A binder for this site has to cover exposed hydrophobic side chains, pair with the edge of a β-strand and accommodate the charged and polar groups around them. The target is an AraC family transcriptional regulator from Xanthocytophaga, possibly a single domain of it.

Target sequence: MPNLDIITDSKESIQHSFDRIATDLIHNWHLKVNDTLYSFTEIEFYFFMTDIHQDTASREHNYDKGFWRFHQKGLDITFQSQDNSDGGILIRGLKTHTEYINGPVLVLEHIFRKMDSIIMLNKEFGLVLKPEPSDELIYKTQRHGLPHNPENEFKEELYRYFINLEHWNKRHINPLEKARIRKNSVLVGNS

The starting minibinder has 63 residues, forming a short strand and two helices joined by an acidic loop.

Starting sequence: MSFIYPMDEGMTLDQLIDLLEMILQEDDDDEYGGDDDDDVRRLKRVIRRILRRLRRFRREFLG

The predicted pose of the binder on its target:
């Protein structure tokens, strides 16, 4: 189980916690769906906390950390929920050794297709440690497609983490958006 | 509405059917990122096909 704790002393401590969690998920963990192991290629953070981090793009779900949250726009990993805080990590991209799946709804569709097996009545679904940590360079950029809200001061924060942009599935991302991501991305620290 | 599930557990056939049914009932409100309405429409079409297959199997072989 990855360490999903957020240090909520300040905006900076929250952002450092996102960098740490993203690096851990990408470098150290596989998503296992039945017989298939995936690596995370793109994840996106949402976190609301009264006063310190009032990111209104975050959906209130009132669940503790360490749950899967399935919805029609994708799959989240939940953070700790309290009266004054809530959040999750949206999975936007996965890969195997043979393919990249890019887009949160496409990721969810792909997962359900892998669960669609009458041979395996009990579906395997969870995180497993990589035998060896991977070492891809991790970048971050602005989140994709947020609801229009001019009062959300966090809408431009770099809460979308990704690797290997040049290998993404060409059918899932157009060249103009790919160029925009490349131009606006920032390398995550000592990842 | 959304389906919440502990990360350290597997999923039974009945739980998968319940999950898929719940997603089909979601309204088109966007909670997180991306404006992927065509992808959502495709997802729901795929879910309906999967549900037909899984429900038929459960009925015919598991009772």
């Amino acid at each position: 189980m990855p360490n999903l704790d957020i240090i909520t002393d300040s905006k900076e401590s929250i952002q450092h916690s996102f960098d740490r969690i993203a690096t851990d998920l990408i470098h150290n963990w596989h998503l296992k769906v039945n017989d298939t192991l995936y690596s995370f290629t793109e994840i996106e953070f949402y976190f609301f906390m009264t006063d310190i981090h009032q990111d209104t793009a975050s959906r209130e779900h009132n669940y503790d950390k360490g749950f899967w949250r399935f919805h029609q726009k994708g799959l989240d990993i939940t953070f700790q929920s309290q009266d004054n805080s809530d959040g999750g990590i949206l999975i936007r991209g996965l890969k195997t050794h043979t393919e990249y799946i890019n887009g949160p709804v496409l990721v969810l569709e792909h997962i359900f297709r892998k669960m669609d097996s009458i041979i395996m009545l009990n579906k395997e679904f969870g995180l497993v440690l990589k035998p060896e940590p991977s070492d891809e360079l991790i970048y971050k950029t602005q989140r994709h497609g947020l609801p229009h809200n001019p009062e959300n001061e966090f809408k431009e924060e770099l809460y979308r983490y990704f690797i290997n942009l040049e290998h993404w599935n060409k059918r899932h991302i157009n060249p103009l958006e790919k160029a925009r991501i490349r131009k606006n991305s920032v390398l995550v620290g000592n990842s | 509405m959304s389906f919440i599930y502990p990360m350290d557990e597997g999923m039974t056939l009945d739980q998968l059917i319940d999950l898929l049914e719940m997603i089909l009932q979601e309204d088109d409100d966007d909670e997180y990122g991306g404006d992927d309405d065509d992808d959502v429409r495709r997802l729901k079409r795929v879910i309906r096909r999967i549900l037909r297959r899984l429900r038929r199997f459960r009925r015919e072989f598991l009772g």

All structures and outcomes here are computed predictions, with no assay behind them. Edits always refer to binder residues.

The first candidate, Ser2Gly + Leu19Ile + Ile23Val, leaves predicted binding unchanged. Position 2 loses its hydrogen bond to target Arg69. In the first helix, position 19 keeps its partners, while the new valine trades target Phe112 for Phe70 and His71. The starting design remains the current lead.

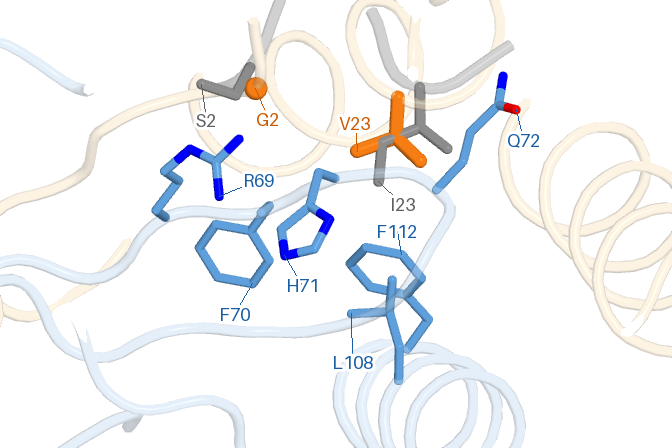
Ile23Val and Ser2Gly near target Arg69, Phe70 and Gln72, with old side chains gray, new ones orange and target residues blue. Each close-up shows one of several predicted models, with close polar atoms joined by dashes; the text follows the consensus of the predictions, so the two can differ.

Leu16Asn + Asp28Met + Tyr32His is predicted to be harmful. The asparagine replaces packing against target Met115 and Lys123 with a hydrogen bond to the latter, and nearby backbone bonds disappear. The histidine leaves target Tyr46 and Asp76. Either loss could matter, whereas position 28 stays peripheral.

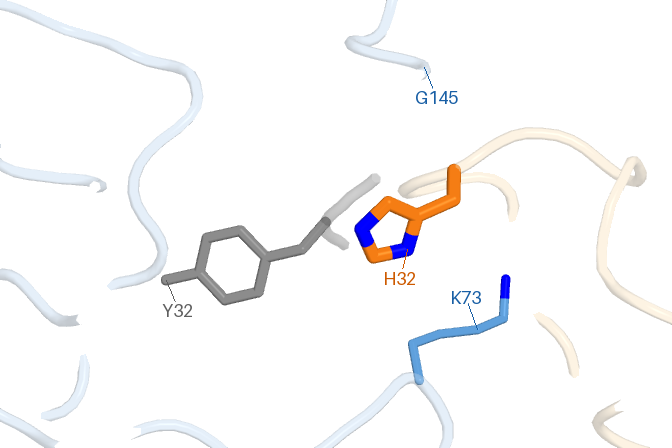
Tyr32His near target Lys73 and Gly145, with the old binder overlaid on the new pose.

With Leu19Ile + Gly34Pro + Asp35Val, predicted binding is improved. Two loop positions that only grazed the surface now settle onto it, proline against target Gly145 and valine against Lys73 and Val105. Position 19 keeps its partners, so the loop is the likelier source, though no edit is isolated. This becomes the current lead.

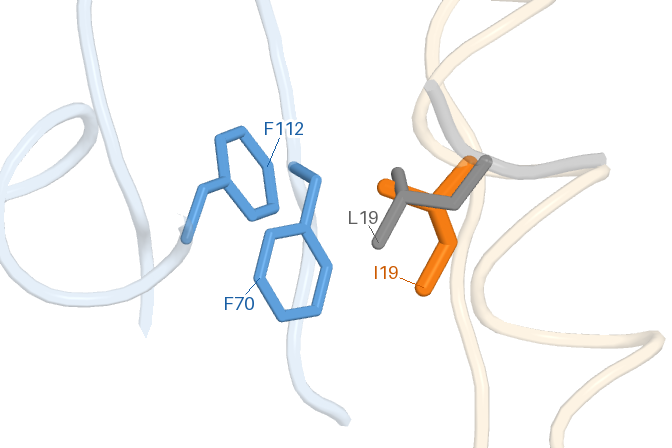
Leu19Ile beside target Phe70 and Phe112.

Phe3Leu + Leu16Ile + Ile19Val is predicted to be harmless, and is not kept. Position 3 bonds to target Phe70 through its backbone, which leucine can also do. Both helix replacements stay hydrophobic and retain most of their partners.

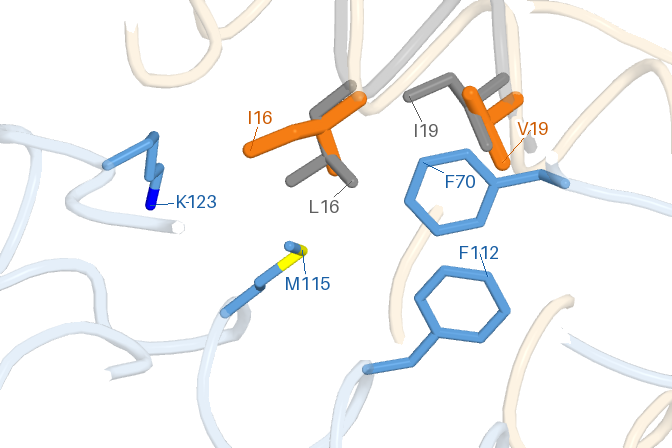
Leu16Ile and Ile19Val among target Phe70, Phe112, Met115 and Lys123.

Leu20Thr + Leu43Tyr + Leu62Ile comes out behind in the prediction. Positions 20 and 43 touch the same target residues as before, including Phe112, so their contacts offer little explanation. Polar threonine or bulky tyrosine may fit this hydrophobic surface less well than leucine.

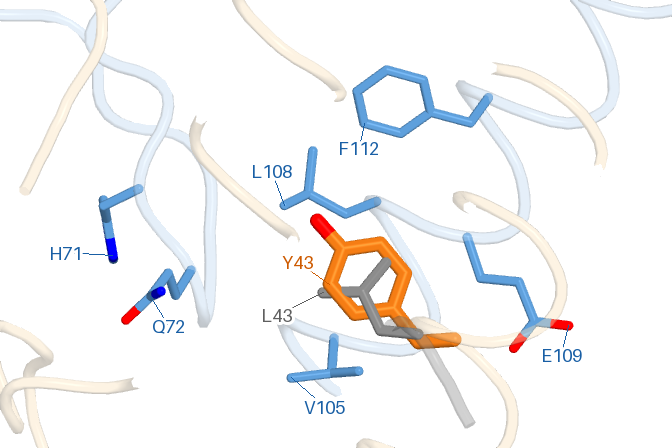
Leu43Tyr against target Val105, Leu108, Glu109 and Phe112.

Met11Gln + Val40Ile + Leu62Ile gives a large predicted loss. The methionine, just before the first helix, lay against target Phe70, Met115 and Phe125 and made a backbone bond to Lys123. Glutamine retains only Met115. Contacts at the other edited positions are unchanged, suggesting that an amide is poorly suited to this greasy patch.

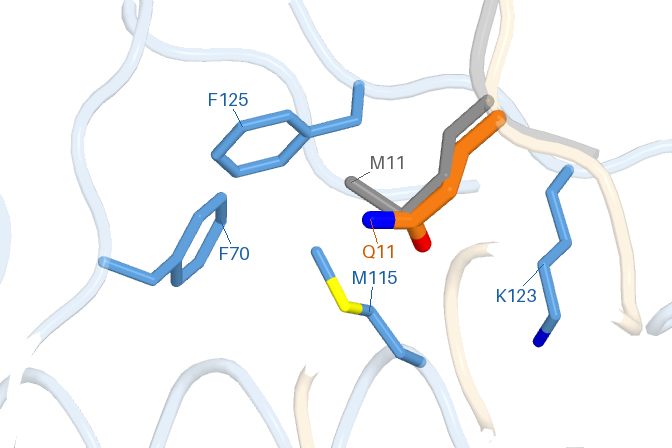
Met11Gln among target Phe70, Met115, Lys123 and Phe125.

Glu26Asn + Tyr32Phe + Phe57Leu comes out level in the prediction and is set aside. Position 26 releases target His71 and Gln72. Position 32 loses its hydrogen bonds, but its ring rests on target His71 and Lys73. These polar loop contacts appear dispensable, or are offset by new packing on target Leu121.

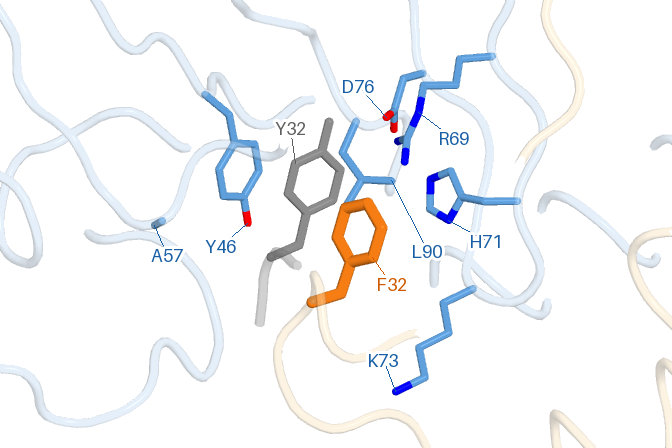
Tyr32Phe near target Tyr46, His71, Lys73 and Asp76.

Met1Gly + Ile23Val + Arg53His is a better predicted binder. Valine adds target Phe70 to its partners, and the backbone of binder residues 23 to 25 now bonds to target Gln72. Histidine turns a salt bridge with target Asp116 into a hydrogen bond, while glycine makes little contact. Ile23Val also appeared in a neutral candidate, so the credit stays with the combination, now the current lead.

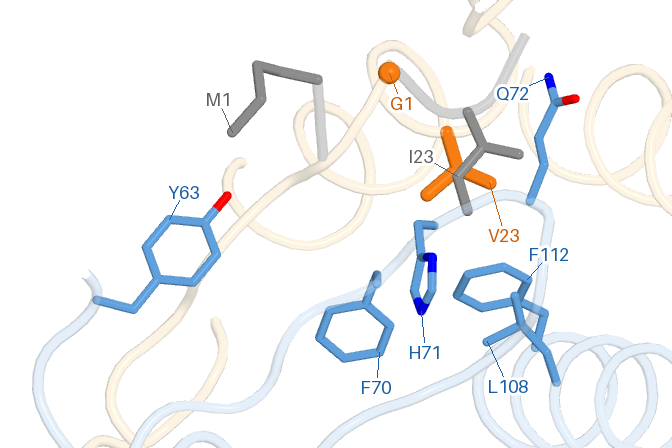
Ile23Val and Met1Gly with target Phe70, His71, Gln72 and Phe112.

Ser2Gly + Ile4Pro + Arg42His reduces predicted binding. In the strand, isoleucine covered target Tyr63, Phe67 and Arg69, whereas proline reaches only Tyr63 and may distort the backbone. Position 42 also exchanges its salt bridge with target Glu109 for hydrogen bonds.

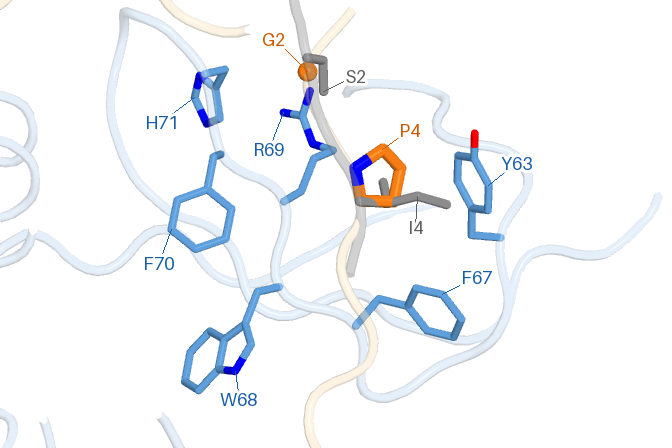
Ile4Pro and Ser2Gly near target Tyr63, Phe67 and Arg69.

Pro34Gly + Val35Asp + His53Arg, which restores three starting residues, is predicted to be harmful. The salt bridge to target Asp116 returns, but positions 34 and 35 let go of target Gly145, Lys73 and Val105. This supports the inference that their nonpolar packing is useful.

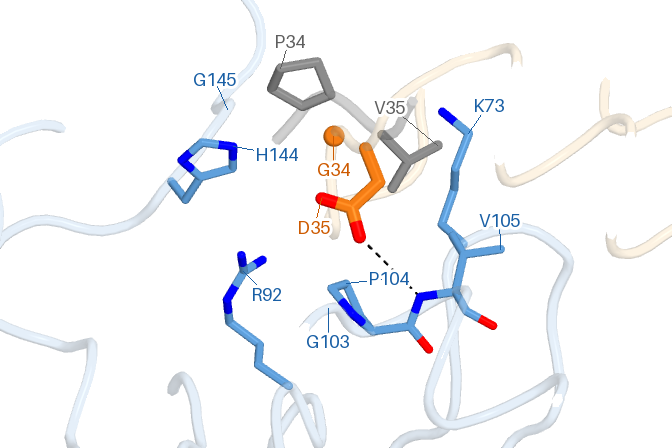
Val35Asp and Pro34Gly near target Lys73, Val105, His144 and Gly145.

Gln25Asn + Arg42Leu + Ile50Pro falls far behind in the prediction. Proline loses contact with target Phe112 and, having no backbone NH, probably disrupts the binder's second helix. The bond from position 25 to target Gln72 and the salt bridge to target Glu109 also vanish, so the cost may be shared.

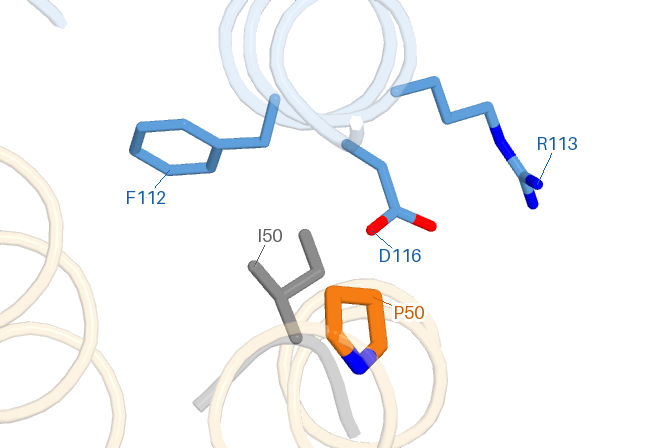
Ile50Pro beside target Phe112, Arg113 and Asp116.

Phe3Trp + Gln25Phe + Lys44Asn is a poorer predicted binder. Tryptophan preserves the strand's bond to target Phe70, and position 44 remains marginal. A plausible cause lies at binder positions 24 and 25, whose backbones both disengage from target Gln72.

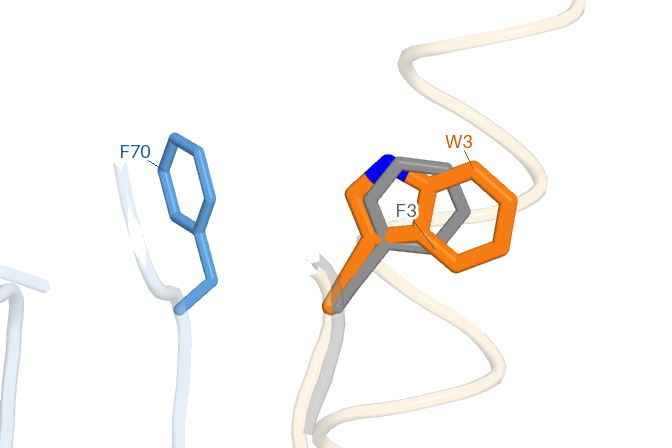
Phe3Trp beside target Phe70.

After Leu24Ala + Glu31Leu + Arg42Asn, predicted binding is unchanged and the current lead stands. Salt bridges to target Arg69 and Glu109 are lost and seem inessential. The new leucine still lies against target Arg59 and His61 with its backbone bonded to Lys73, and asparagine hydrogen-bonds to Glu109.

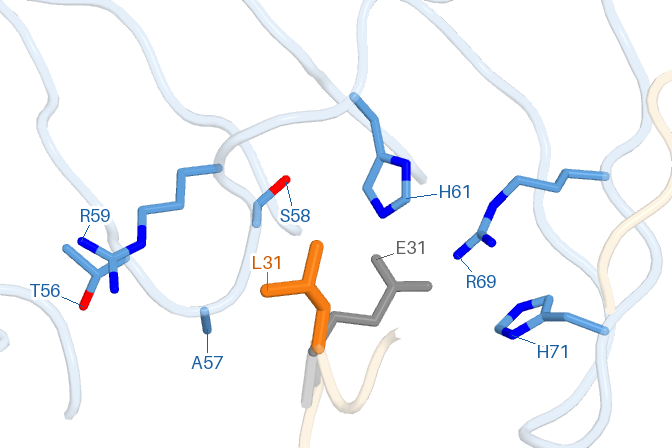
Glu31Leu near target Arg59, His61 and Arg69.

Leu16Ile + Glu31Asn + Val35Ile brings a predicted loss. Both isoleucines keep their predecessors' partners, but asparagine abandons target Arg59, His61, Arg69 and Lys73 for Ala57. Since leucine was tolerated at 31, packing and backbone placement may matter more there than charge.

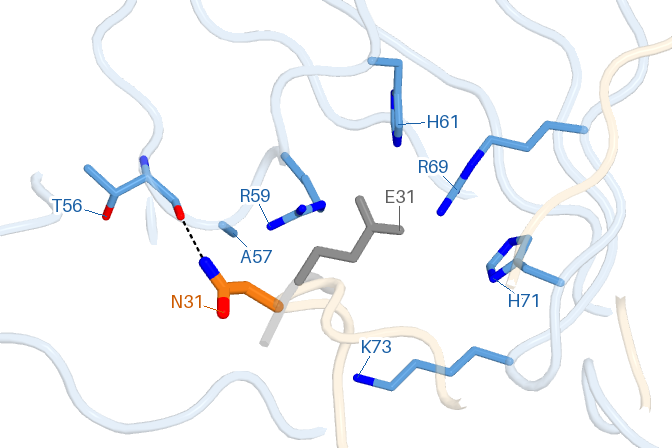
Glu31Asn near target Ala57, Arg59, His61 and Lys73.

Ser2Tyr + Tyr32Ser + Val35Asn is predicted to be harmful. Serine gives up the ring's contacts with target Tyr46, His71, Asp76 and Leu90, and asparagine detaches from target Lys73 and Val105. Added contact between position 2 and target Arg69 apparently cannot make up for both loop anchors.

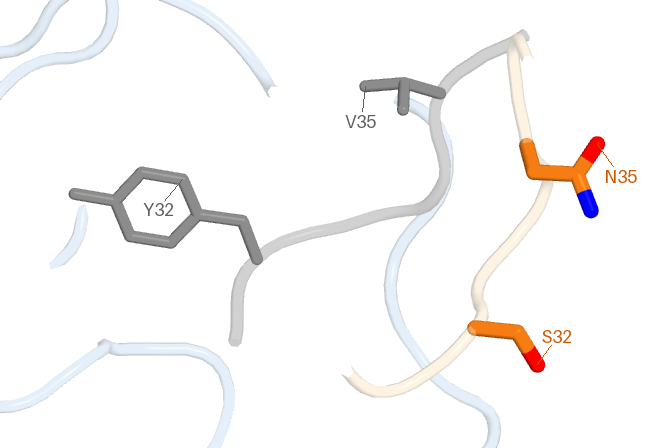
Tyr32Ser and Val35Asn, with the old binder overlaid on the new pose and no target residue near enough to draw.

With Ile4Pro + Tyr5Phe + Arg42His, predicted binding is reduced. Phenylalanine preserves the packing and backbone bond at target Trp68, while proline again loses target Phe67 and Arg69. Proline is the stronger suspect because losing the salt bridge at 42 was tolerated with asparagine, but it has not been separated from Arg42His.

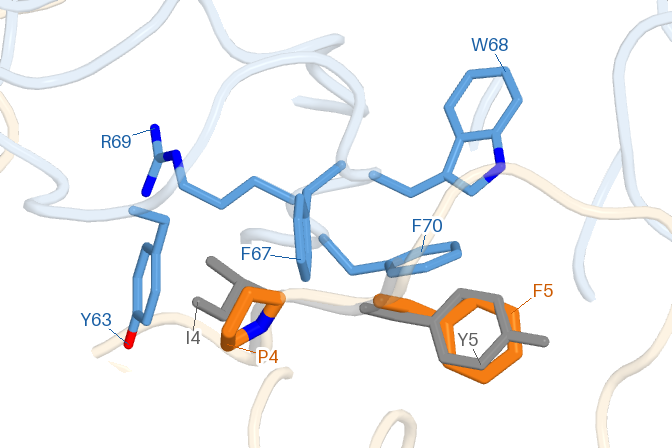
Tyr5Phe and Ile4Pro along target Tyr63, Phe67, Trp68 and Arg69.

Tyr5Asp + Val40Phe + Lys44Tyr is a far poorer predicted binder. Aspartate loses both packing and backbone pairing with target Trp68, and the strand appears to slip, with binder Ser2 replacing Phe3 opposite target Phe70. The larger side chain at 40 also moves from target Val105 to Gln72, which may add to the damage.

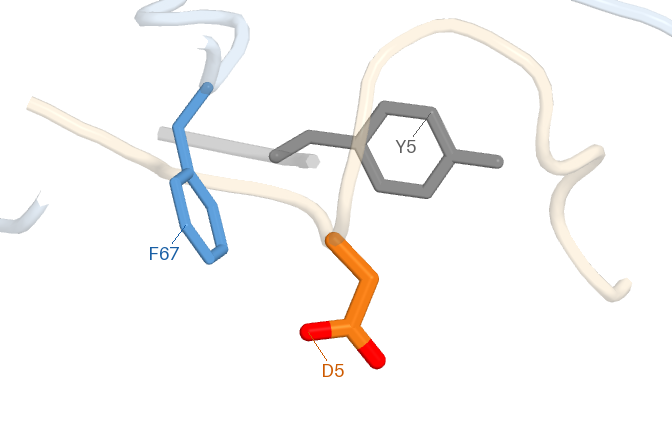
Tyr5Asp near target Phe67, with the old binder overlaid on the new pose.

Ile4Phe + Arg49Trp + Phe61Ile is predicted to be harmless and is not adopted. Phenylalanine keeps target Tyr63 and Arg69, and trades Phe67 for target His61 and Thr78. Tryptophan removes a like charge near target Arg113, without evident benefit in this combination.

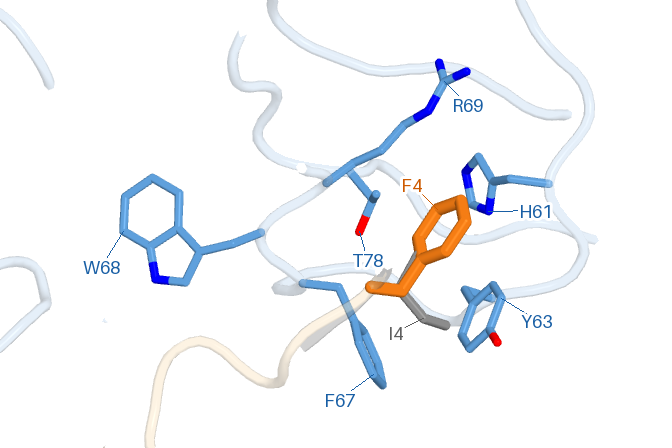
Ile4Phe among target His61, Tyr63, Phe67, Arg69 and Thr78.

The best design overall is the current lead, Met1Gly + Leu19Ile + Ile23Val + Gly34Pro + Asp35Val + Arg53His. It is a better predicted binder than the start, with a confidently modelled interface.

Final sequence: GSFIYPMDEGMTLDQLIDILEMVLQEDDDDEYGPVDDDDVRRLKRVIRRILRHLRRFRREFLG

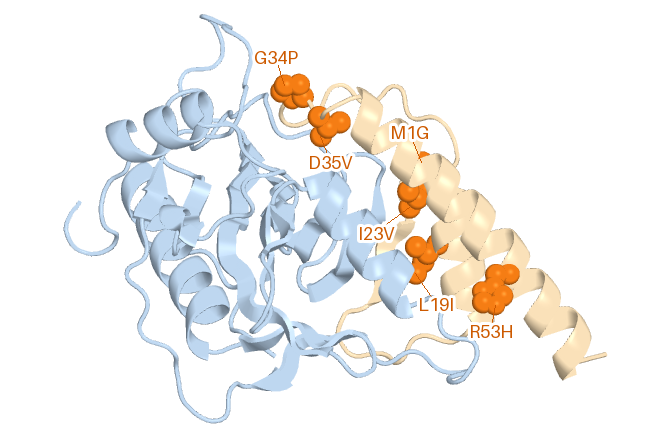
The final complex, with the target pale blue, the binder pale orange and side chains that differ from the start as orange spheres.

The predictions, read from edits made in groups, favor a binder strand paired with target Gly66, Trp68 and Phe70, carrying a sizeable hydrophobic side chain at 4 and an aromatic ring at 5. They favor methionine at 11 and aliphatic residues at 16, 19, 20, 23, 43 and 50 over the patch around target Phe70, Phe112 and Met115. In and just before the long loop, they favor backbone bonds to target Gln72, glutamate or leucine at 31, tyrosine or phenylalanine at 32, and proline and valine at 34 and 35. Individual salt bridges appear negotiable. The changes to avoid are proline at 4 or within the second helix, polar residues at the hydrophobic anchors, and probably bulky rings at 40 and 43.